Researcher: Which surface of the target does the binder cover?

Modeller: It covers a largely helical face of FliS, a flagellar secretion chaperone from Succinivibrionaceae, where charged and hydrophobic side chains mingle. All structures and binding outcomes here are model predictions, not measurements.

Researcher: The target sequence is: MYGRNLRAYQKTNLEAELSVADPHRIVQMMFEGLLERLAQIKGAIERKDYAYKADRVTKALGIVNGLQSALDRSQDPELYERMYALYDYLKELINRASMDLTMEPLDEAARLIAPIKQAWDKITPEAKAEAYARQHG

The starting nanobody, also numbered sequentially along its chain, is: QVQLQESGGGLVQPGGSLRLSCAASGSGSDIKRMGWYRQPPGKQREWVATISRTGTTTYADSVKGRFAISRDNAKNTVYLQMNDLKPEDTAVYYCNALPGFTSSWGQGTQVTVSS

The predicted pose of the binder on its target:
């Protein structure tokens, strides 16, 4: 699902501390960072800290854009189209929360991200080893 | 639930043109992305082109410059203009739509490019 564009993202957006992280871990960090930014935006709206809110919105949208641009059509074009549409919707939700100063769109964004992150986290050496064992065992 | 109906397939000589149409009917949901896939004989289904709700288009390298995707949002209809057709374009062409985040597919229309 995610491919060669992760290296471009890694170079421009996560450079110093994450330059050598494997592609799977980079995407995990992007999901973690996105969820964190969504929480920060909620807190900023709650405190009426609108300068901080604007900064965190910019960072959150940057992560979503990075995830979207890292999508790789070659393996599963149908899944690519579905994920592309989902990331567009996440950006709409984040922008709506910021424009309306409401938190509900951020809650929806988090609910949409959670199962995707959970599925991504399950792609581990153990999950690969289990699949291999079923084939040979 | 969205239902898709393709039309416009047929037999054409190399270098010829065809225009495919796909009308979406059903719930009346705003369809975020529509597109075309094709399945050549004996091969896996492959992506051809996509168009967003706002009209942004993308194409597979093999058809870029020869095919043009367009849509009519009022009719929930997507079109594929296929020019300079080649024998390798022979396939069953499938319409695809994303009214939400789950794909809907048409039954397919046959395009045969043969001399």
């Amino acid at each position: 699902m995610y491919g060669r564009n992760l290296r471009a993202y890694q170079k421009t957006n996560l450079e110093a501390e994450l330059s050598v992280a494997d592609p799977h871990r980079i995407v995990q960090m992007m999901f973690e960072g996105l969820l964190e930014r969504l929480a920060q935006i909620k807190g900023a709206i709650e405190r009426k800290d609108y300068a901080y809110k604007a900064d965190r919105v910019t960072k959150a949208l940057g992560i979503v854009n990075g995830l979207q641009s890292a999508l790789d059509r070659s393996q599963d074009p149908e899944l690519y189209e579905r994920m592309y549409a989902l990331y567009d919707y996440l950006k709409e939700l984040i922008n709506r929360a910021s424009m309306d100063l409401t938190m509900e769109p951020l809650d929806e964004a988090a609910r949409l991200i959670a199962p995707i992150k959970q599925a991504w986290d399950k792609i581990t050496p153990e999950a690969k080893a289990e699949a291999y064992a079923r084939q040979h065992g | 639930q969205v239902q898709l109906q393709e039309s416009g397939g047929g037999l054409v000589q190399p270098g010829g043109s065809l225009r495919l149409s796909c009308a979406a009917s059903g719930s009346g949901s705003d369809i975020k992305r529509m597109g075309w896939y094709r399945q050549p004989p004996g091969k896996q289904r492959e992506w051809v082109a996509t168009i967003s709700r706002t009209g942004t288009t993308t194409y597979a390298d093999s058809v870029k410059g020869r095919f043009a995707i367009s849509r009519d949002n009022a009719k929930n209809t997507v079109y594929l203009q296929m020019n300079d057709l080649k024998p390798e374009d022979t396939a069953v062409y499938y319409c695809n739509a994303l009214p939400g985040f789950t794909s809907s597919w048409g039954q397919g229309t046959q395009v045969t490019v043969s001399s």

Step one changes the binder's arginine 33 to tyrosine, leucine 98 to tyrosine and serine 103 to aspartate. What happens?

Modeller: That is a large predicted loss, with no reliable binding pose. In the starting design, Arg33 forms a salt bridge with target Glu81, Leu98 rests against target Glu81 and Arg82, and Ser103 hydrogen-bonds to target Glu78. Removing a positive charge and adding a negative one may both suit these glutamates poorly.

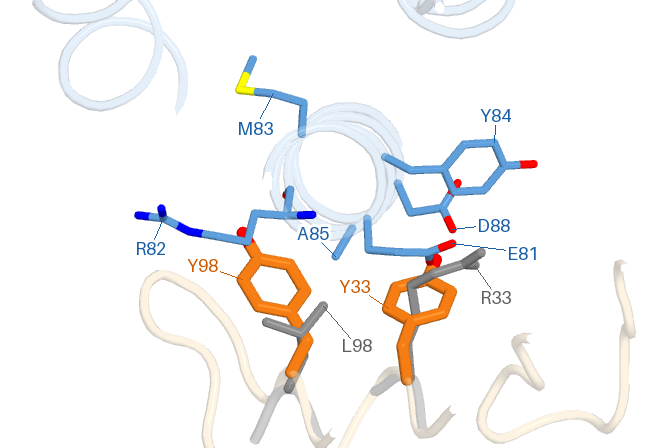
Arginine 33 to tyrosine and leucine 98 to tyrosine, overlaid on the earlier pose near Glu81 and Arg82, with old side chains gray, new ones orange and target residues blue. The close-ups each come from a single predicted structure, whose polar contacts are dashed; the text follows the consensus of the predictions, so the two can differ.

Researcher: What about phenylalanine 101 to glutamine, threonine 102 to tyrosine and serine 103 to alanine, all in CDR3?

Modeller: They are predicted to destabilize the complex greatly, leaving its arrangement uncertain. Phe101 lies against target Ala85, Leu86 and Tyr89, a nonpolar patch that glutamine probably suits less well. Alanine also cannot hydrogen-bond to target Glu78, so the blame is unclear.

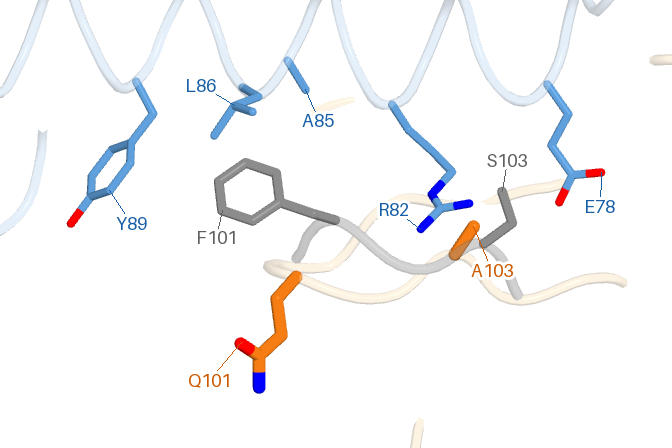
Phenylalanine 101 to glutamine and serine 103 to alanine, overlaid on the earlier pose near target Glu78, Leu86 and Tyr89.

Researcher: And lysine 32 to methionine, arginine 33 to valine and leucine 98 to lysine?

Modeller: The predicted loss is large, and no pose is dependable. Lys32 has no steady contact, but valine cannot reproduce Arg33's salt bridge, and Lys98 would bring positive charge near target Arg82. The starting design remains the current lead.

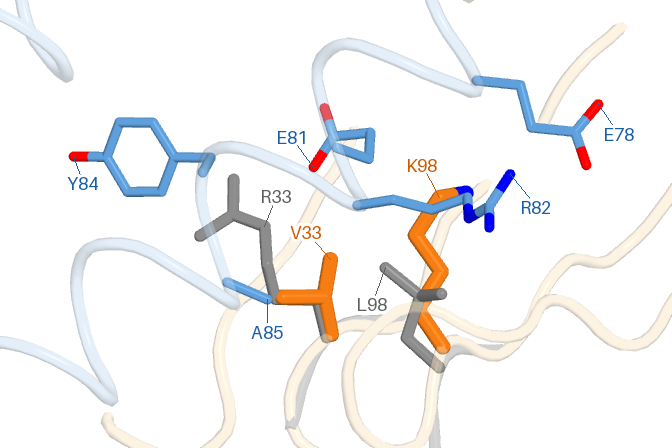
Arginine 33 to valine and leucine 98 to lysine, overlaid on the earlier pose near target Glu81 and Arg82.

Researcher: How do threonine 58 to aspartate, proline 99 to alanine and phenylalanine 101 to proline fare?

Modeller: They are predicted to stabilize the complex, and all enter the current lead. In CDR2, Asp58 turns a hydrogen bond with target Arg73 into a salt bridge. Pro101 gives up the backbone hydrogen bond to target Arg82 and sits against target Tyr89 and Leu112, while binder Leu98 now reaches target Ala85. Position 99 has no steady contact either way. Charge pairing and a reshaped CDR3 could both contribute.

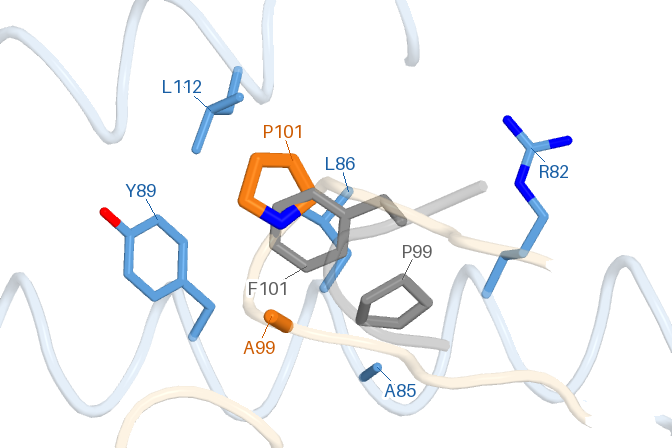
Phenylalanine 101 to proline and proline 99 to alanine, with target Arg82, Tyr89 and Leu112.

Researcher: In CDR1, what comes of glycine 28 to valine, aspartate 30 to leucine and lysine 32 to arginine?

Modeller: A predicted gain, so all three are carried forward. In the current lead, Lys32 has come to form a salt bridge with target Glu92, and arginine keeps it while fitting closely against that residue. Positions 28 and 30 have no steady contact before or after, though they might influence the loop's shape. No single mutation can take the credit.

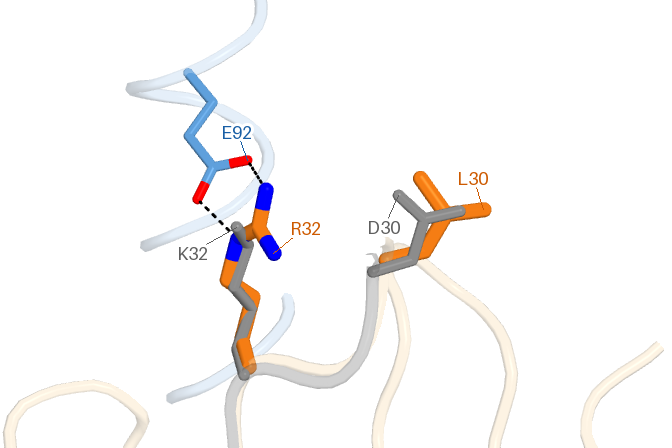
Lysine 32 to arginine and aspartate 30 to leucine, with target Glu92.

Researcher: Suppose the only mutation is arginine 33 to lysine.

Modeller: It is predicted to destabilize the complex severely, with no trustworthy pose. Despite the like charge of target Arg73 nearby, Arg33 pairs with Glu81 and lies against Tyr84 and Ala85. Lysine keeps the charge, so arginine's reach and flat, hydrogen-bonding guanidinium group probably matter.

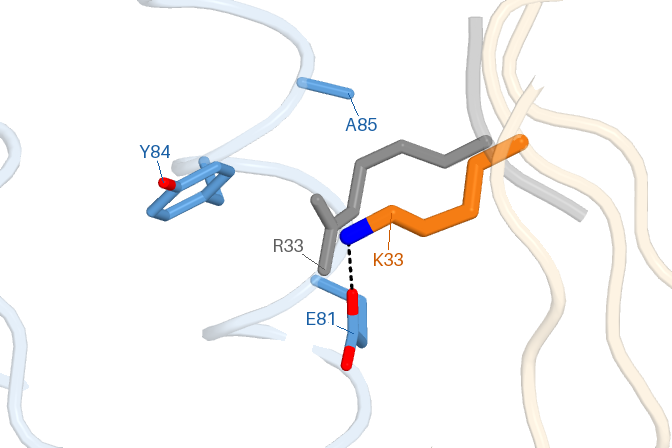
Arginine 33 to lysine, with target Glu81, Tyr84 and Ala85.

Researcher: What does aspartate 58 to tyrosine do?

Modeller: It brings a large predicted loss, and the binder's placement becomes uncertain. A bulky, neutral ring cannot replace the salt bridge with target Arg73. The start accommodates neutral threonine here, so size may count alongside charge.

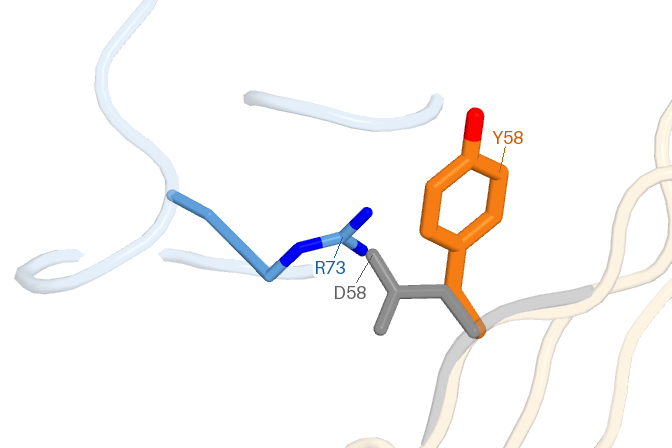
Aspartate 58 to tyrosine, overlaid on the earlier pose near target Arg73.

Researcher: Take arginine 32 to histidine, threonine 50 to isoleucine and proline 101 to leucine together.

Modeller: The set is predicted to destabilize the complex greatly, and no clear pose emerges. It alters the contact with target Glu92, removes the hydroxyl that lets Thr50 hydrogen-bond to target Glu81, and replaces the ring beside target Tyr89 and Leu112. These effects cannot be separated.

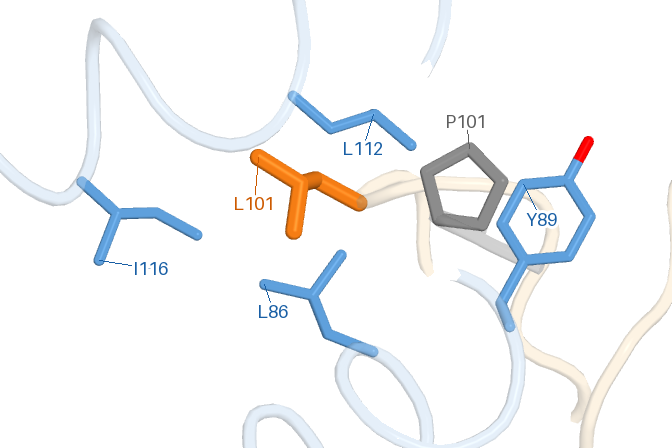
Proline 101 to leucine, with target Leu86, Tyr89 and Leu112.

Researcher: How about aspartate 58 to glutamate?

Modeller: The predicted stability is essentially unchanged. Glutamate keeps the salt bridge and close contact with target Arg73, suggesting that this loop residue accepts an acid of either length. The current lead keeps aspartate.

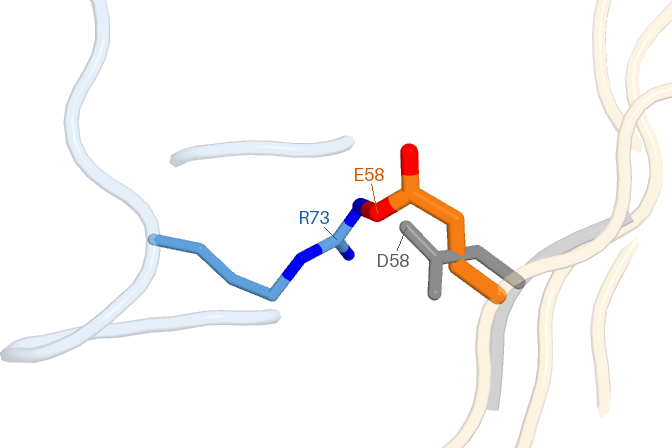
Aspartate 58 to glutamate, with target Arg73.

Researcher: And arginine 33 to tyrosine, arginine 53 to lysine and proline 101 to arginine?

Modeller: The result is a large predicted loss, without a credible pose. Arg53 only grazes target Glu92, so likelier causes are the lost salt bridge to target Glu81 and a long, charged side chain at the Tyr89 and Leu112 patch.

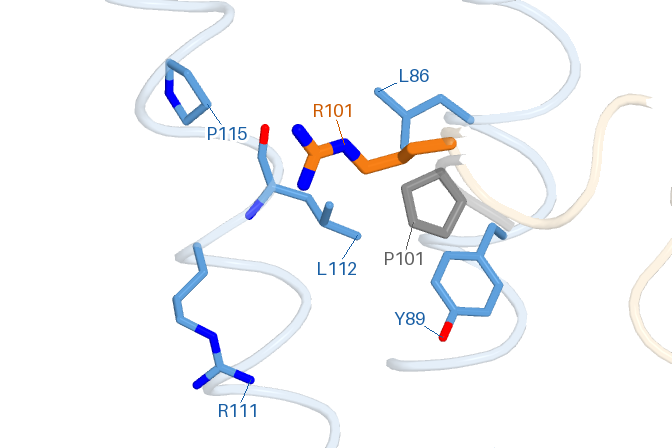
Proline 101 to arginine, overlaid on the earlier pose near target Tyr89, Arg111 and Leu112.

Researcher: What follows from threonine 50 to isoleucine, arginine 53 to lysine and proline 101 to alanine?

Modeller: They are predicted to destabilize the complex sharply, leaving the pose unresolved. Isoleucine would put a nonpolar group against target Glu81, and alanine offers target Tyr89 less surface and the loop less restraint. Either could be responsible, and Lys53 is not ruled out.

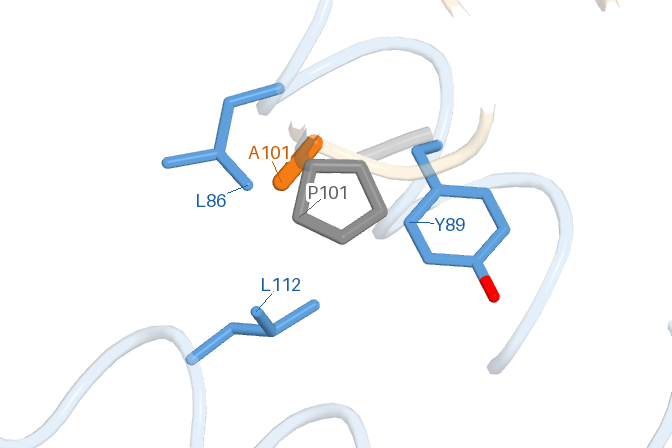
Proline 101 to alanine, with target Leu86, Tyr89 and Leu112.

Researcher: What about proline 101 to valine on its own?

Modeller: That is a large predicted loss, although valine still touches target Tyr89 and Leu112. The contacts do not explain it. Proline's ring may hold this version of CDR3 in a favorable shape.

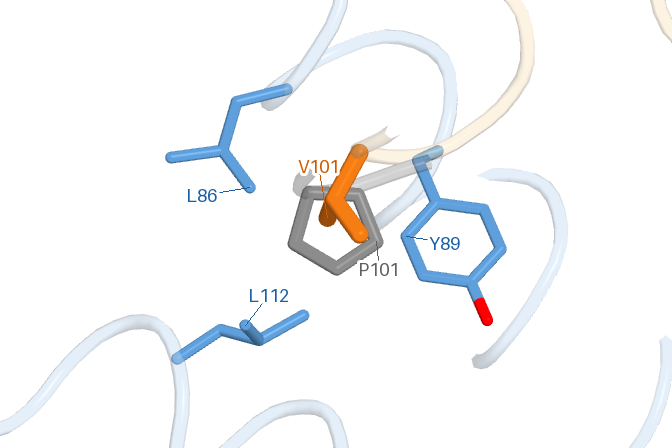
Proline 101 to valine, with target Leu86, Tyr89 and Leu112.

Researcher: And proline 101 to glutamate?

Modeller: Glutamate is predicted to destabilize the complex greatly, and no pose is convincing. Besides freeing the backbone, it would put a charge against the largely nonpolar surface of target Tyr89 and Leu112, which is probably costly.

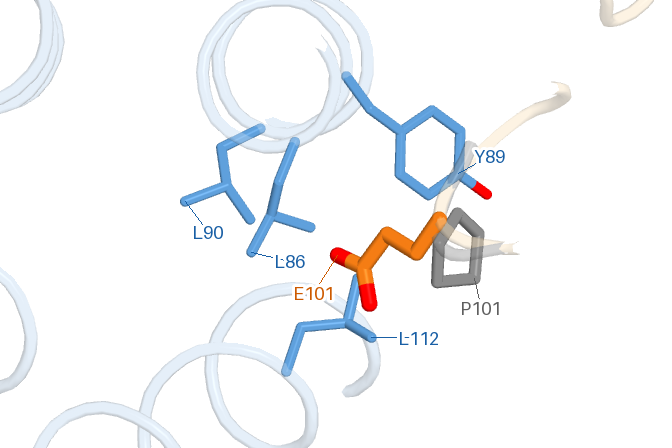
Proline 101 to glutamate, overlaid on the earlier pose near target Leu86, Tyr89 and Leu112.

Researcher: Next door, what does threonine 102 to serine do?

Modeller: The prediction is about neutral. Neither side chain touches the target steadily, so dropping a methyl group presumably matters little. Threonine stays.

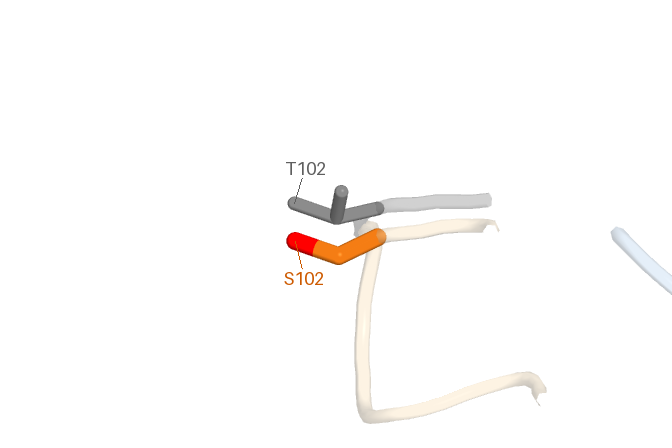
Threonine 102 to serine, with no target residue close enough to be drawn.

Researcher: How do arginine 32 to valine, aspartate 58 to serine and glycine 100 to valine fare?

Modeller: They give a large predicted loss and no reliable pose. Neither Val32 nor Ser58 can keep its predecessor's salt bridge, to target Glu92 and Arg73 respectively. Gly100 merely brushes target Tyr89, but valine there might crowd or strain the loop. Which mutation matters is unresolved.

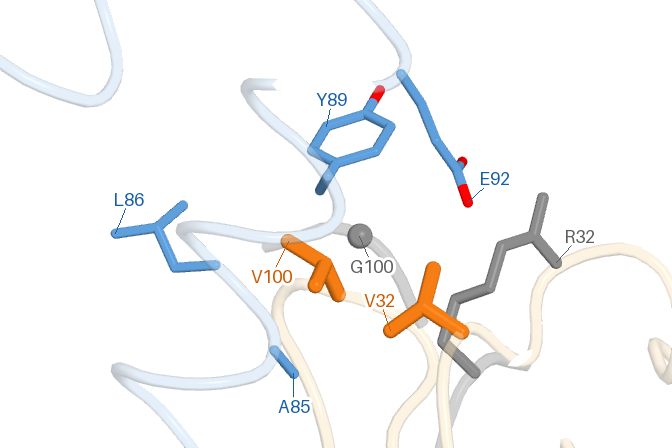
Arginine 32 to valine and glycine 100 to valine, with target Tyr89 and Glu92.

Researcher: What about arginine 32 to serine alone?

Modeller: It is predicted to stabilize the complex and joins the current lead. Serine gives up the salt bridge with target Glu92 and only lightly touches target Ala85 and Asp88. Binder Arg53 now pairs with Glu92, so a small residue at 32 may make room for it. Losing Arg32's salt bridge is therefore a poor explanation for the earlier losses involving histidine and valine.

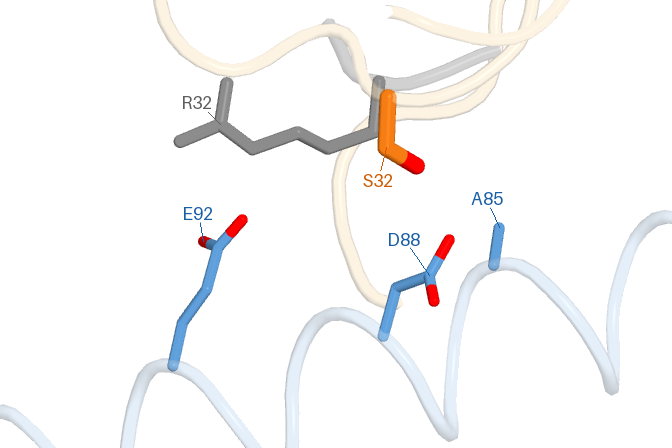
Arginine 32 to serine, with target Ala85, Asp88 and Glu92.

Researcher: Which design is best overall?

Modeller: This one, a large predicted gain over the start, with a confidently modelled interface. It carries Val28, Leu30, Ser32, Asp58, Ala99 and Pro101.

Its sequence is: QVQLQESGGGLVQPGGSLRLSCAASGSVSLISRMGWYRQPPGKQREWVATISRTGTTDYADSVKGRFAISRDNAKNTVYLQMNDLKPEDTAVYYCNALAGPTSSWGQGTQVTVSS

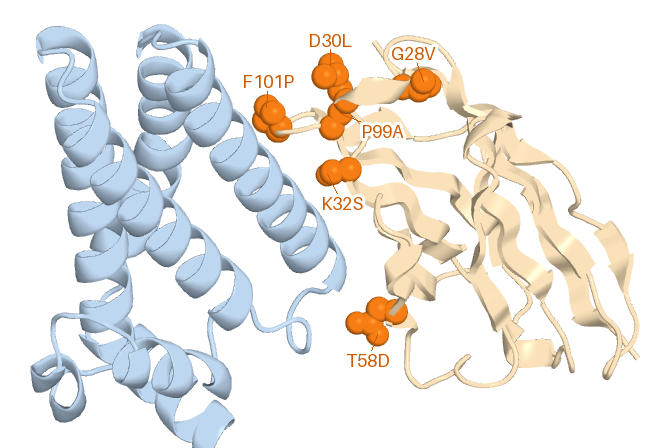
The final complex, with the target pale blue, the binder pale orange and side chains that differ from the start as orange spheres.

Researcher: So what does this target want from a binder?

Modeller: The predictions favor matched charges around a nonpolar patch. Target Glu81 is served by arginine at 33, with Thr50 as a hydrogen-bond partner. Target Arg73 suits either acid at 58, and target Glu92 pairs with Arg53, with serine preferred to arginine at 32. In CDR3, proline at 101 fits target Tyr89 and Leu112, while Leu98 covers Glu81, Arg82 and Ala85.

The framework takes part too, though no step varies it: Tyr37, Arg45 and Trp105 meet target Glu78, and Trp47 lies against target Arg73 and Pro77.

The clearest things to avoid are lysine at 33, tyrosine at 58, and valine or glutamate at 101. Each alone brings a large predicted loss, so keeping a charge or a contact does not guarantee keeping the fit.